# Mutating a minibinder against a Chitinimonas acetyltransferase

The target is [ribosomal protein bS18]-alanine N-acetyltransferase from Chitinimonas, or one domain of it. The site spans strands, loops and a helix, mixing charged and hydrophobic side chains.

Target sequence: MSAPFKPEIRPVREADLPAMAQIEATLQSFPWTSLQFIQSYAEGHRGWVAELDGEVIGFAVTSQVLDEISLLTLGVRPDHQRRGLARLMLGVIVEQACEEGAAVMILEVRKGNQAARSLYKRLGFIENGLRKGYYRAADGREDAVLMALILDEGGR

Starting 84-residue minibinder: MPAPPDDMSDEELVRYLADEGSEAVQRARERARRSPKRGGKPLTEEEVEAVYLKVIREFRRQHPEIKSPYSDEELLRRVLELLR

Computed backbone of the complex, before any changes:
């Protein structure tokens, strides 16, 4: 019988980067490479992992310019999807962003990724733009939907 | 915004990034006007440059197939020169 689902959401450490890359590779047709995770870490982007029973089961990476936080990538290991983990991680990230005085969190998502868009909408993100043909696709290009979550001290 | 071309000239890349950056700066300025923490102060020139640099870096990370002889900082300088 498993324990209640209570993963620890914590800042990334350098030792986590391989596990993050491995999860990313299971989720994406054009995943971030291990080198991109290393470069992101070296550039001082913020990283978060969800840890359960000593295993990394989720991650997120953000950057910040001014009062704007960009969610660059987020992944949940397939065997732990649909348990609210992305929501838990984003909740922690949003709370910390509010404490640190950020004004907005933004992201881009493939137009066809309806699951991710629905998740972000449930979390309060609003679609507020489109970048036509922004992403590579197997047969051409795919639009990016721009989304934003307005933050003040309450975040919603 | 038009889709990025698959094979941009350097001049096309600078124009594309200037357009993308101008949209990002417009959003940042709007947020700055409404920010209680800023007291309505507009973005400084350094803050505007940081937004353009972010746009340049994110674009290049997402589009490794679009080659340029310029560093991120050189692209920034050329973008800013185009906008003057």
């Amino acid at each position: 019988m498993s324990a209640p689902f209570k993963p620890e959401i914590r800042p990334v450490r350098e030792a986590d980067l391989p596990a993050m890359a491995q999860i990313e590779a299971t989720l994406q047709s054009f995943p971030w490479t291990s080198l991109q995770f290393i470069q992101s870490y070296a550039e001082g982007h913020r990283g978060w992992v969800a840890e359960l029973d000593g295993e990394v089961i989720g991650f997120a990476v953000t950057s910040q310019v001014l009062d704007e936080i960009s969610l660059l990538t987020l992944g949940v290991r397939p065997d732990h999807q649909r348990r609210g983990l992305a929501r838990l991680m984003l909740g922690v990230i949003v709370e910390q962003a509010c404490e640190e005085g950020a004004a907005v969190m933004i992201l881009e998502v493939r137009k066809g990724n309806q699951a991710a868009r629905s998740l972000y909408k449930r979390l309060g993100f609003i679609e507020n733009g489109l970048r036509k043909g922004y992403y590579r696709a197997a047969d051409g290009r795919e639009d990016a939907v721009l989304m934003a979550l307005i933050l003040d001290e309450g975040g919603r | 915004m038009p889709a990025p071309p698959d094979d941009m000239s350097d001049e096309e890349l600078v124009r594309y990034l200037a357009d993308e950056g101008s949209e990002a700066v417009q959003r940042a300025r709007e947020r700055a006007r409404r920010s209680p923490k800023r007291g309505g102060k507009p973005l400084t020139e350094e803050e505007v440059e940081a937004v353009y640099l972010k746009v340049i870096r994110e674009f290049r990370r997402q589009h490794p197939e679009i080659k340029s002889p310029y560093s991120d900082e050189e692209l920034l300088r050329r973008v800013l020169e185009l906008l003057r």

All structures and outcomes here are computational predictions, untested by experiment. Each variant is compared with the parent sequence, the best design so far. Residues belong to the binder unless assigned to the target.

## p.Lys37Leu and p.Glu47Phe

Loop residue Lys37 rests against target Gly101, and Glu47 in helix 2 against target Leu66. These mutations leave a far weaker predicted binder, and are dropped. No reliable pose emerges to explain why.

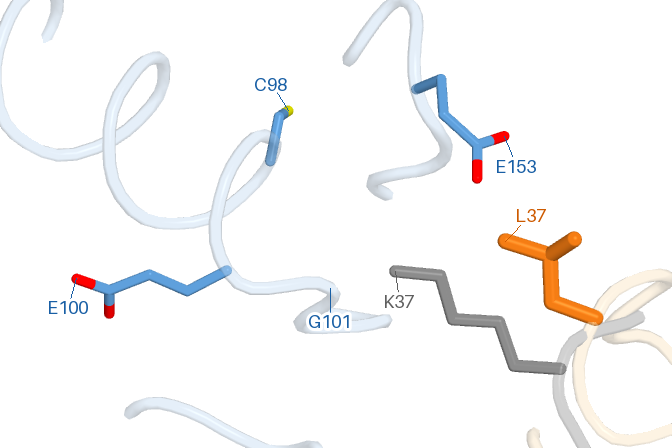
p.Lys37Leu overlaid on the parent pose, with the old side chain gray, the new one orange, and target Cys98, Glu100, Gly101 and Glu153 blue. Only one of the repeated predictions is pictured each time, with dashes for its possible hydrogen bonds; the text goes by what most predictions agree on, which may be fewer bonds.

## p.Glu20Leu

Glu20 in helix 1 forms a salt bridge with target Arg131. According to the prediction, the variant binds far better, and it becomes the parent sequence. Leu20 lies against that arginine while Glu23 takes over the bridge; Arg27 and Arg31 gain bridges to target Glu68 and Asp67, respectively. Leucine probably supplies nonpolar packing while letting nearby charges pair more favorably.

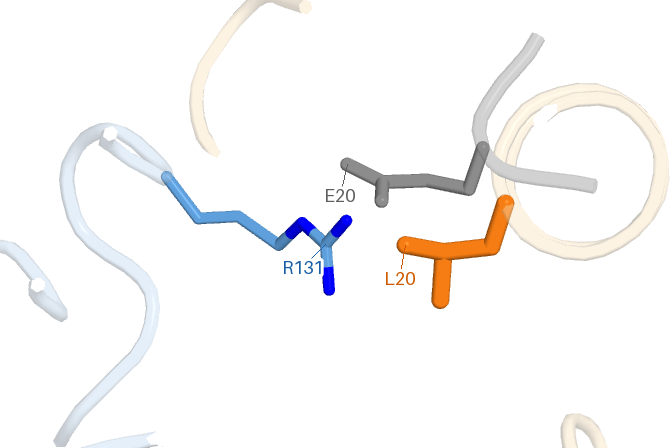
p.Glu20Leu beside target Arg131.

## p.Pro4Asp

Pro4, in the N-terminal loop, grazes target Lys132, Gly133 and Arg141. The computed verdict is inconsequential, so the parent sequence stands. Asp4 holds no steady contact, suggesting that proline contributes little.

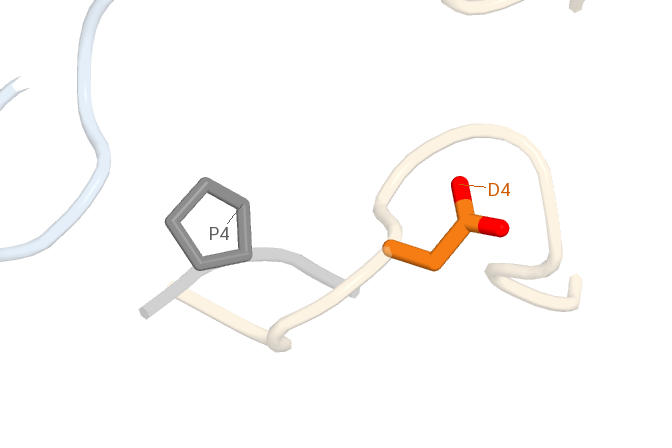
p.Pro4Asp, with the parent overlaid on the new pose and no target residue close enough to draw.

## p.Pro4Lys and p.Arg57Met

Pro4 skims the target, while Arg57 in helix 2 leans on target Glu43. The pair is predicted to make little difference to binding and is not kept. Met57 preserves the packing, and new contacts elsewhere may offset Lys4 approaching the positive target Arg141.

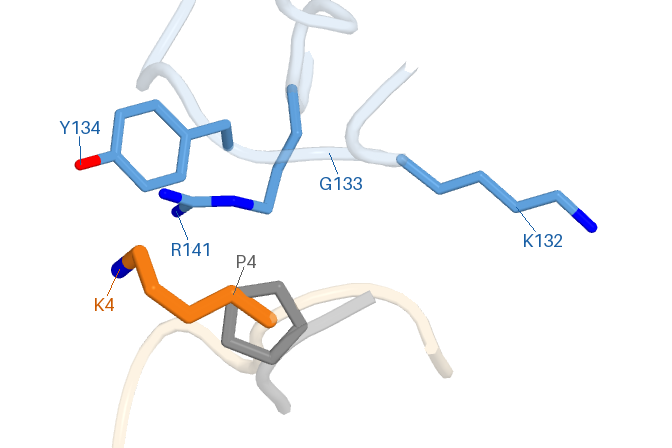
p.Pro4Lys near target Lys132, Gly133, Tyr134 and Arg141.

## p.Pro4Glu and p.Arg27Lys

Pro4 is peripheral, whereas Arg27 in helix 1 bridges to target Glu68. The mutations compromise predicted affinity and are dropped. Glu4 pairs with target Arg141, but Lys27 finds no partner, perhaps because lysine lacks arginine's reach.

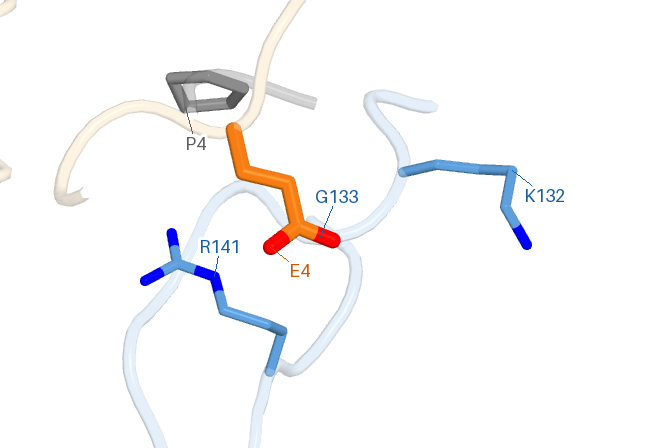
p.Pro4Glu near target Lys132, Gly133 and Arg141.

## p.Lys37Phe and p.Pro64Glu

Lys37 hydrogen-bonds to the backbone of target Gly101, and loop residue Pro64 brushes target Gln36. Introduced together, the mutations greatly impair modelled binding and are discarded. Phe37 meets target Ala103 and Glu153, while bridges to target Glu68 and Asp67 disappear, suggesting that helix 1 shifts.

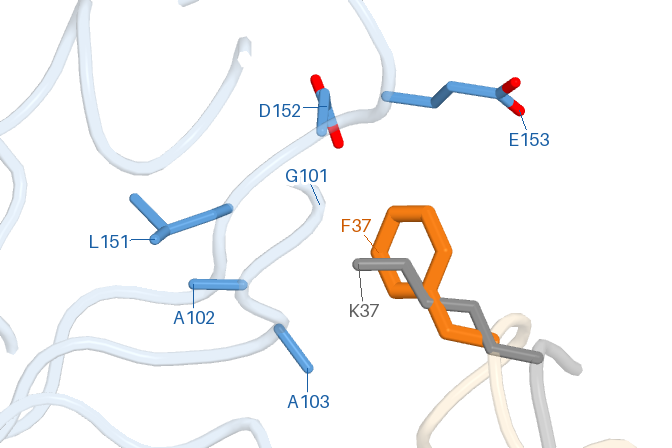
p.Lys37Phe near target Gly101, Ala103 and Glu153, with the parent overlaid on the new pose.

## p.Pro4Asp and p.Arg27Tyr

Pro4 makes only glancing contacts, and Arg27 pairs with target Glu68. The mutations leave a much weaker predicted binder, so the parent sequence stays. Neither new residue holds a contact. Because p.Pro4Asp alone is neutral, the likely cause is uncharged Tyr27, which cannot form the salt bridge.

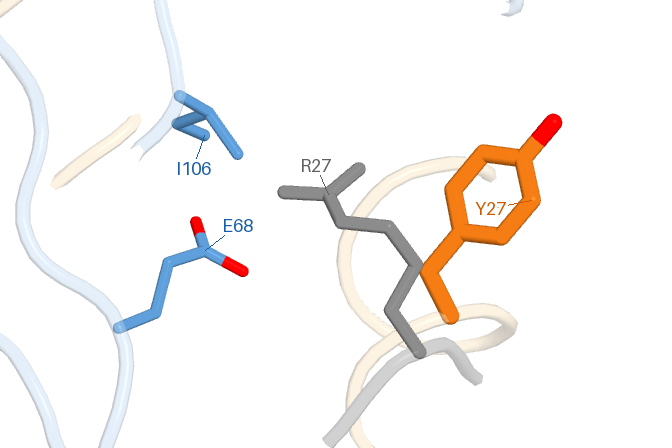
p.Arg27Tyr near target Glu68 and Ile106.

## p.Leu20Ile and p.Gln62Phe

Leu20 contacts target Arg131; Gln62 in helix 2 lightly touches target Trp32, Leu72, Tyr134 and Tyr135. The variant is predicted to bind worse than the parent sequence and is dropped. Ile20 keeps its contact and Phe62 meets target Leu72, but helix 1 loses two salt bridges. Either isoleucine's branching or phenylalanine's bulk could be responsible.

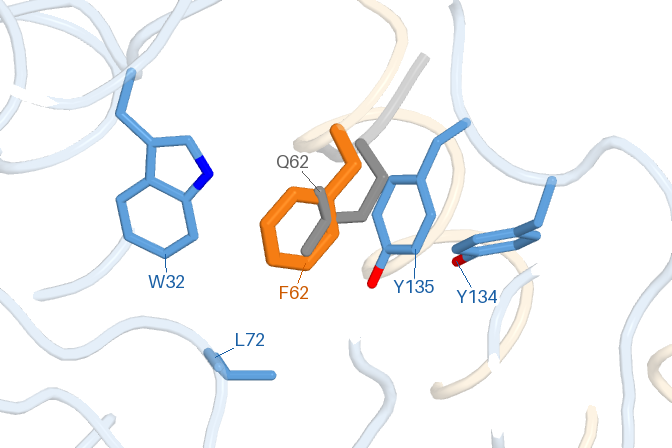
p.Gln62Phe among target Trp32, Leu72, Tyr134 and Tyr135.

## p.Ala3Tyr and p.Arg61Asn

Loop residue Ala3 touches target Gly133; Arg61 in helix 2 contacts target Gln36 and Gln39 and bridges to target Glu43. The computed effect is negligible, and neither mutation is kept. Tyr3 reaches target Arg141, and Asn61 hydrogen-bonds to target Glu43, possibly compensating for the bridge.

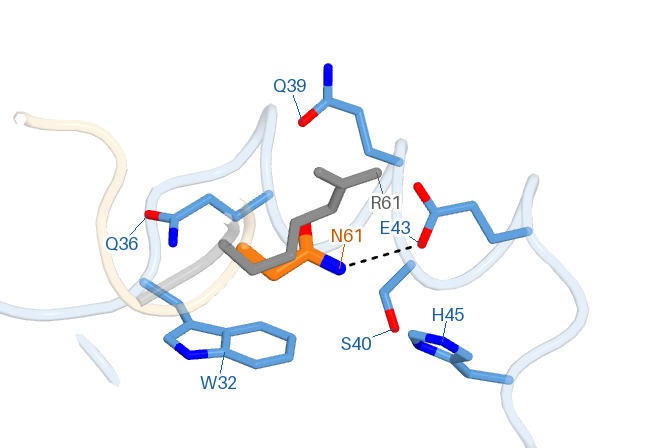
p.Arg61Asn near target Trp32, Gln36, Gln39 and Glu43.

## p.Arg31Val and p.Glu58Tyr

Arg31 in helix 1 bridges to target Asp67 and Glu68; Glu58 in helix 2 hydrogen-bonds to target Ser63 and Ser70. The pair is expected to impair binding severely and is discarded. Val31 hardly reaches the target, and Tyr58 lies against target Leu72 and Glu108, apparently a poor exchange for two sets of polar contacts.

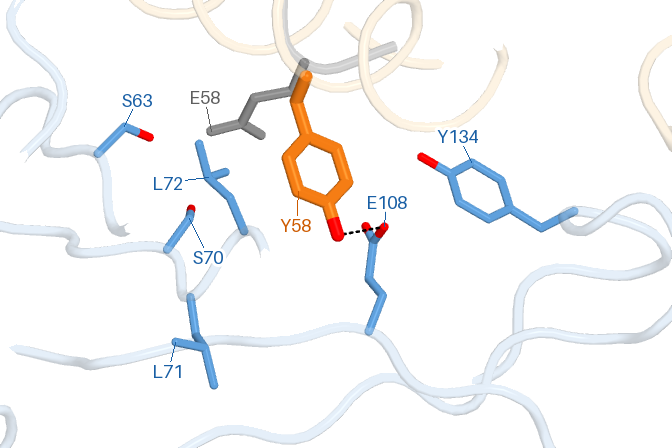
p.Glu58Tyr near target Ser63, Ser70, Leu72 and Glu108.

## p.Glu23Gly and p.Arg27Asn

In helix 1, Glu23 pairs with target Arg131 and Arg27 with target Glu68. The mutations reduce predicted affinity and are dropped. Both bridges vanish, and glycine may also destabilize the helix.

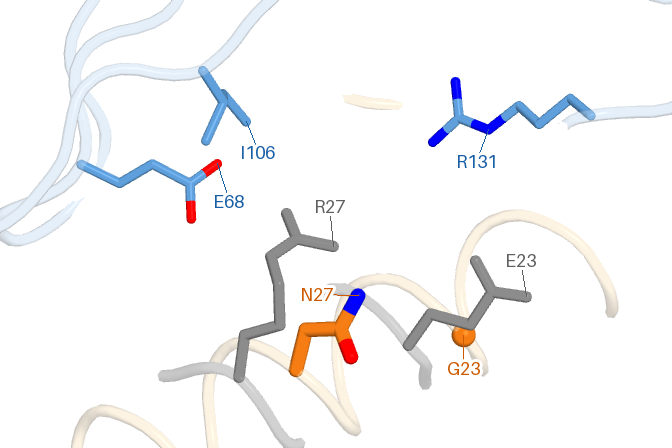
p.Arg27Asn and p.Glu23Gly near target Glu68, Ile106 and Arg131.

## p.Pro4Leu and p.Asp72Asn

Pro4 grazes the target's loops, while Asp72 in helix 3 sits near the like-charged target Glu43. Introduced together, the mutations improve modelled binding, and both enter the parent sequence. Leu4 contacts target Tyr134 and makes a backbone hydrogen bond with target Arg141; Asn72 hydrogen-bonds to target Glu43. Added packing, relieved repulsion or both could explain the gain.

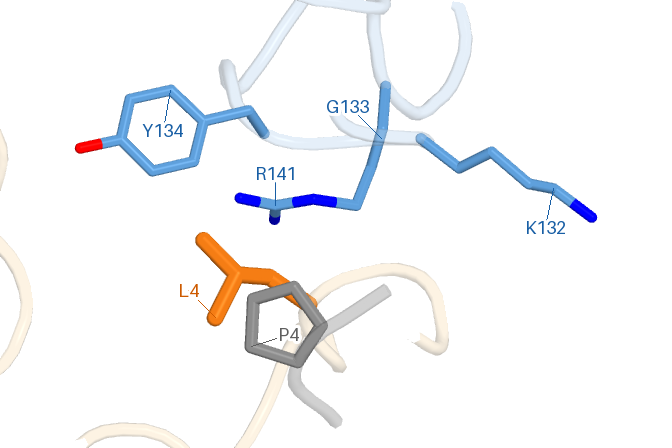
p.Pro4Leu near target Lys132, Gly133, Tyr134 and Arg141.

## p.Arg57Tyr and p.Arg61Val

Arg57 now bridges to target Glu43, while Arg61 contacts target Glu24, Trp32, Leu72 and Thr73. The mutations leave a comparable predicted binder and are not kept. Tyr57 rests on target Glu43, and Val61 on target Trp32, Gln36, Gln39 and Ser40. New packing may balance the lost charge pairs.

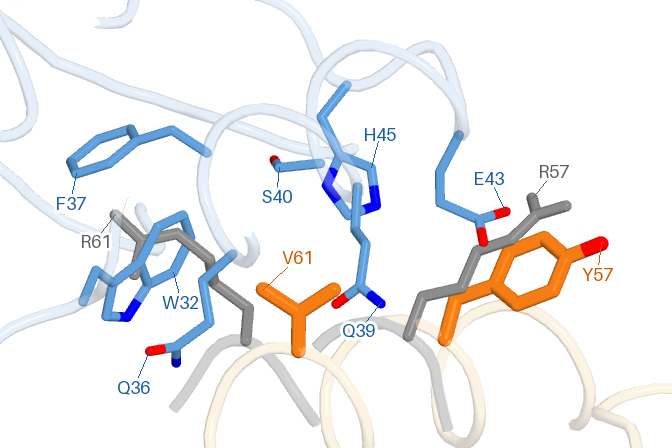
p.Arg61Val and p.Arg57Tyr near target Trp32, Gln36, Gln39, Ser40 and Glu43.

## p.Lys54Ala

Lys54 in helix 2 touches target Gln64 and Val65, bridges to target Glu68 and hydrogen-bonds to target Ser70. According to the prediction, the variant binds much like the parent sequence, which stays. Ala54 retains only target Val65, so lysine's polar contacts seem to bring little net benefit.

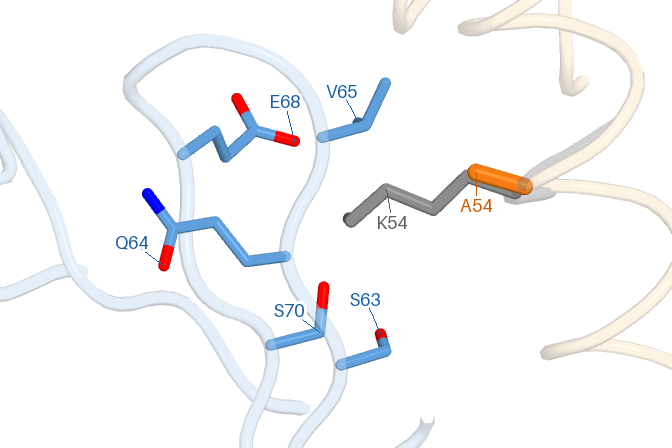
p.Lys54Ala near target Gln64, Val65, Glu68 and Ser70.

## p.Leu4Val and p.Phe59Trp

Leu4 and helix 2 residue Phe59 both lie against target Tyr134. The computed verdict is neutral, and neither mutation is kept. Trp59 preserves that contact and Val4 meets target Gly133 and Arg141, suggesting tolerance for different hydrophobic shapes.

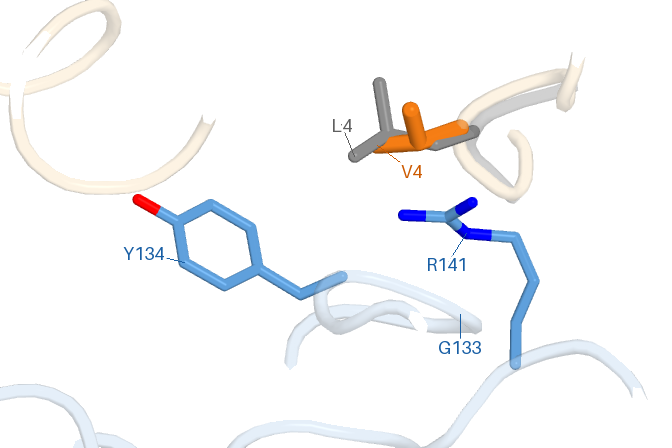
p.Leu4Val near target Gly133, Tyr134 and Arg141.

## p.Asn72Ser

Asn72 hydrogen-bonds to target Glu43. The mutation is expected to make little difference to binding, so asparagine stays. Ser72 has no lasting contact, implying that the hydrogen bond is dispensable.

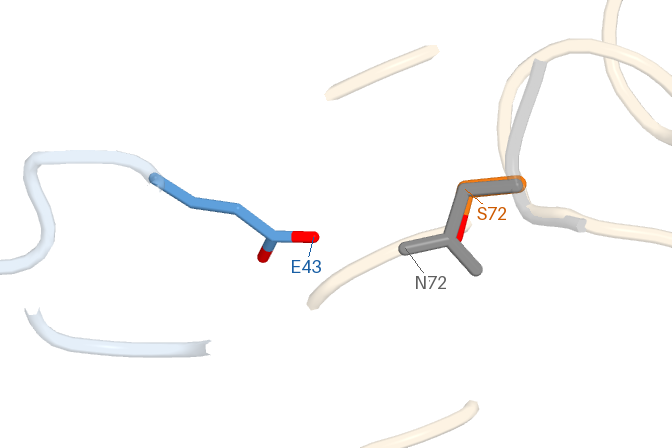
p.Asn72Ser near target Glu43.

## p.Pro2Trp and p.Glu23Asp

Loop residue Pro2 brushes target Lys132, and Glu23 bridges to target Arg131. The mutations compromise predicted affinity and are dropped. Trp2 remains marginal, while the shorter Asp23 loses the bridge. That loss is a plausible cause, although Arg61 also changes partners.

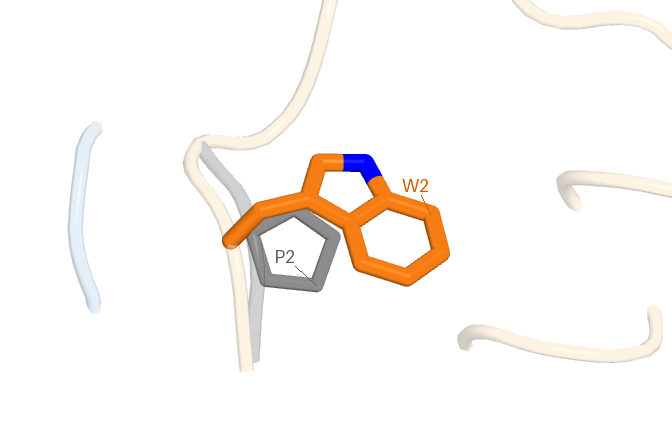
p.Pro2Trp, with no target residue close enough to draw.

## p.Asp6Glu and p.Lys54Arg

Loop residue Asp6 pairs with target Arg141, and Lys54 with target Glu68. Introduced together, the mutations impair modelled binding and are discarded. Both bridges disappear, and Arg54 touches only target Val65. The charges are conserved, so the longer side chains may fit less well.

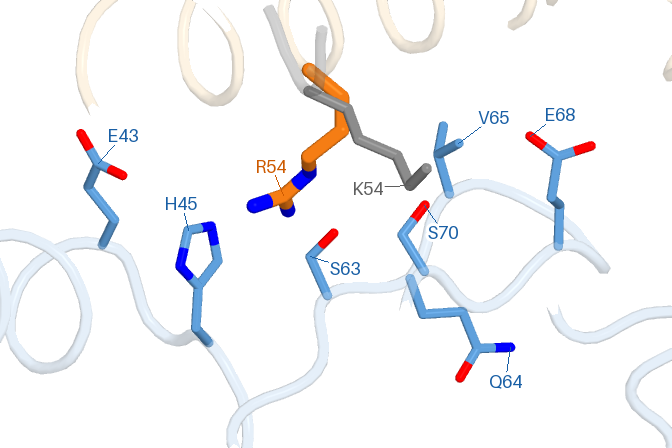
p.Lys54Arg near target His45, Val65, Glu68 and Ser70.

## p.Lys54Glu and p.Arg61Val

Lys54 contacts target Gln64, Val65, Glu68 and Ser70; Arg61 reaches target Glu24, Trp32, Leu72 and Thr73. The mutations leave a stronger predicted binder, and both are kept. Glu54 hydrogen-bonds to target His45, Val61 nestles against target Trp32, Gln39 and Ser40, and Val51 gains target Val65 and Leu66. Helix 2 may seat better, though neither mutation is tested alone.

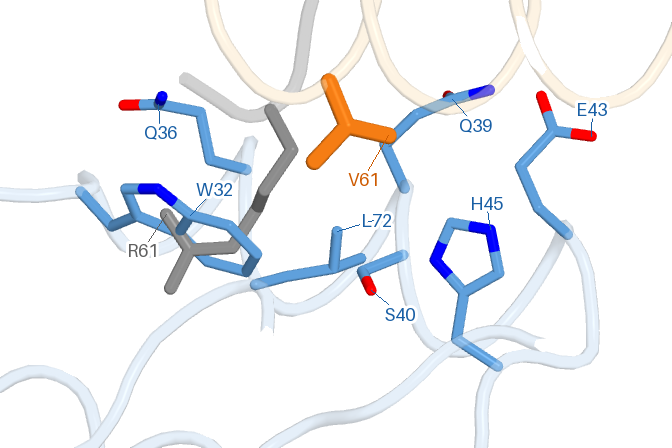
p.Arg61Val near target Trp32, Gln36, Gln39 and Ser40.

## What the target favors in a binder

The best design carries p.Pro4Leu, p.Glu20Leu, p.Lys54Glu, p.Arg61Val and p.Asp72Asn, and is predicted to bind far better than the start.

Final sequence: MPALPDDMSDEELVRYLADLGSEAVQRARERARRSPKRGGKPLTEEEVEAVYLEVIREFRVQHPEIKSPYSNEELLRRVLELLR

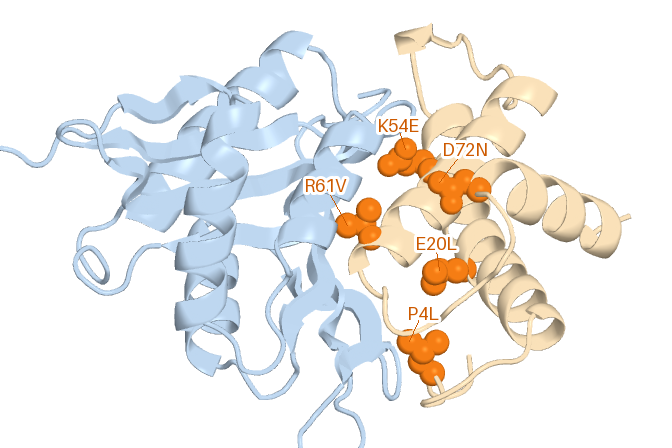
The final complex, with the target pale blue, the binder pale orange and the mutated side chains as orange spheres.

On helix 1, the predictions favor leucine at position 20 against target Arg131, the only gain traced to a single mutation. Beside it they favor long charged side chains: Glu23 for target Arg131, Arg27 for target Glu68, and Arg31 for target Asp67 and Glu68.

On helix 2, they favor Glu54 facing target His45 combined with compact Val61 against target Trp32, while Glu58 bonds to target Ser63 and Ser70. At the edges, they favor hydrophobic position 4 together with uncharged position 72, with Asp6 retained for target Arg141.

The clearest change to avoid is replacing Arg27. The predictions also disfavor shortening Glu23, making Lys37 hydrophobic, and trading the polar contacts of Arg31 and Glu58 for packing, although these warnings rest on paired mutations.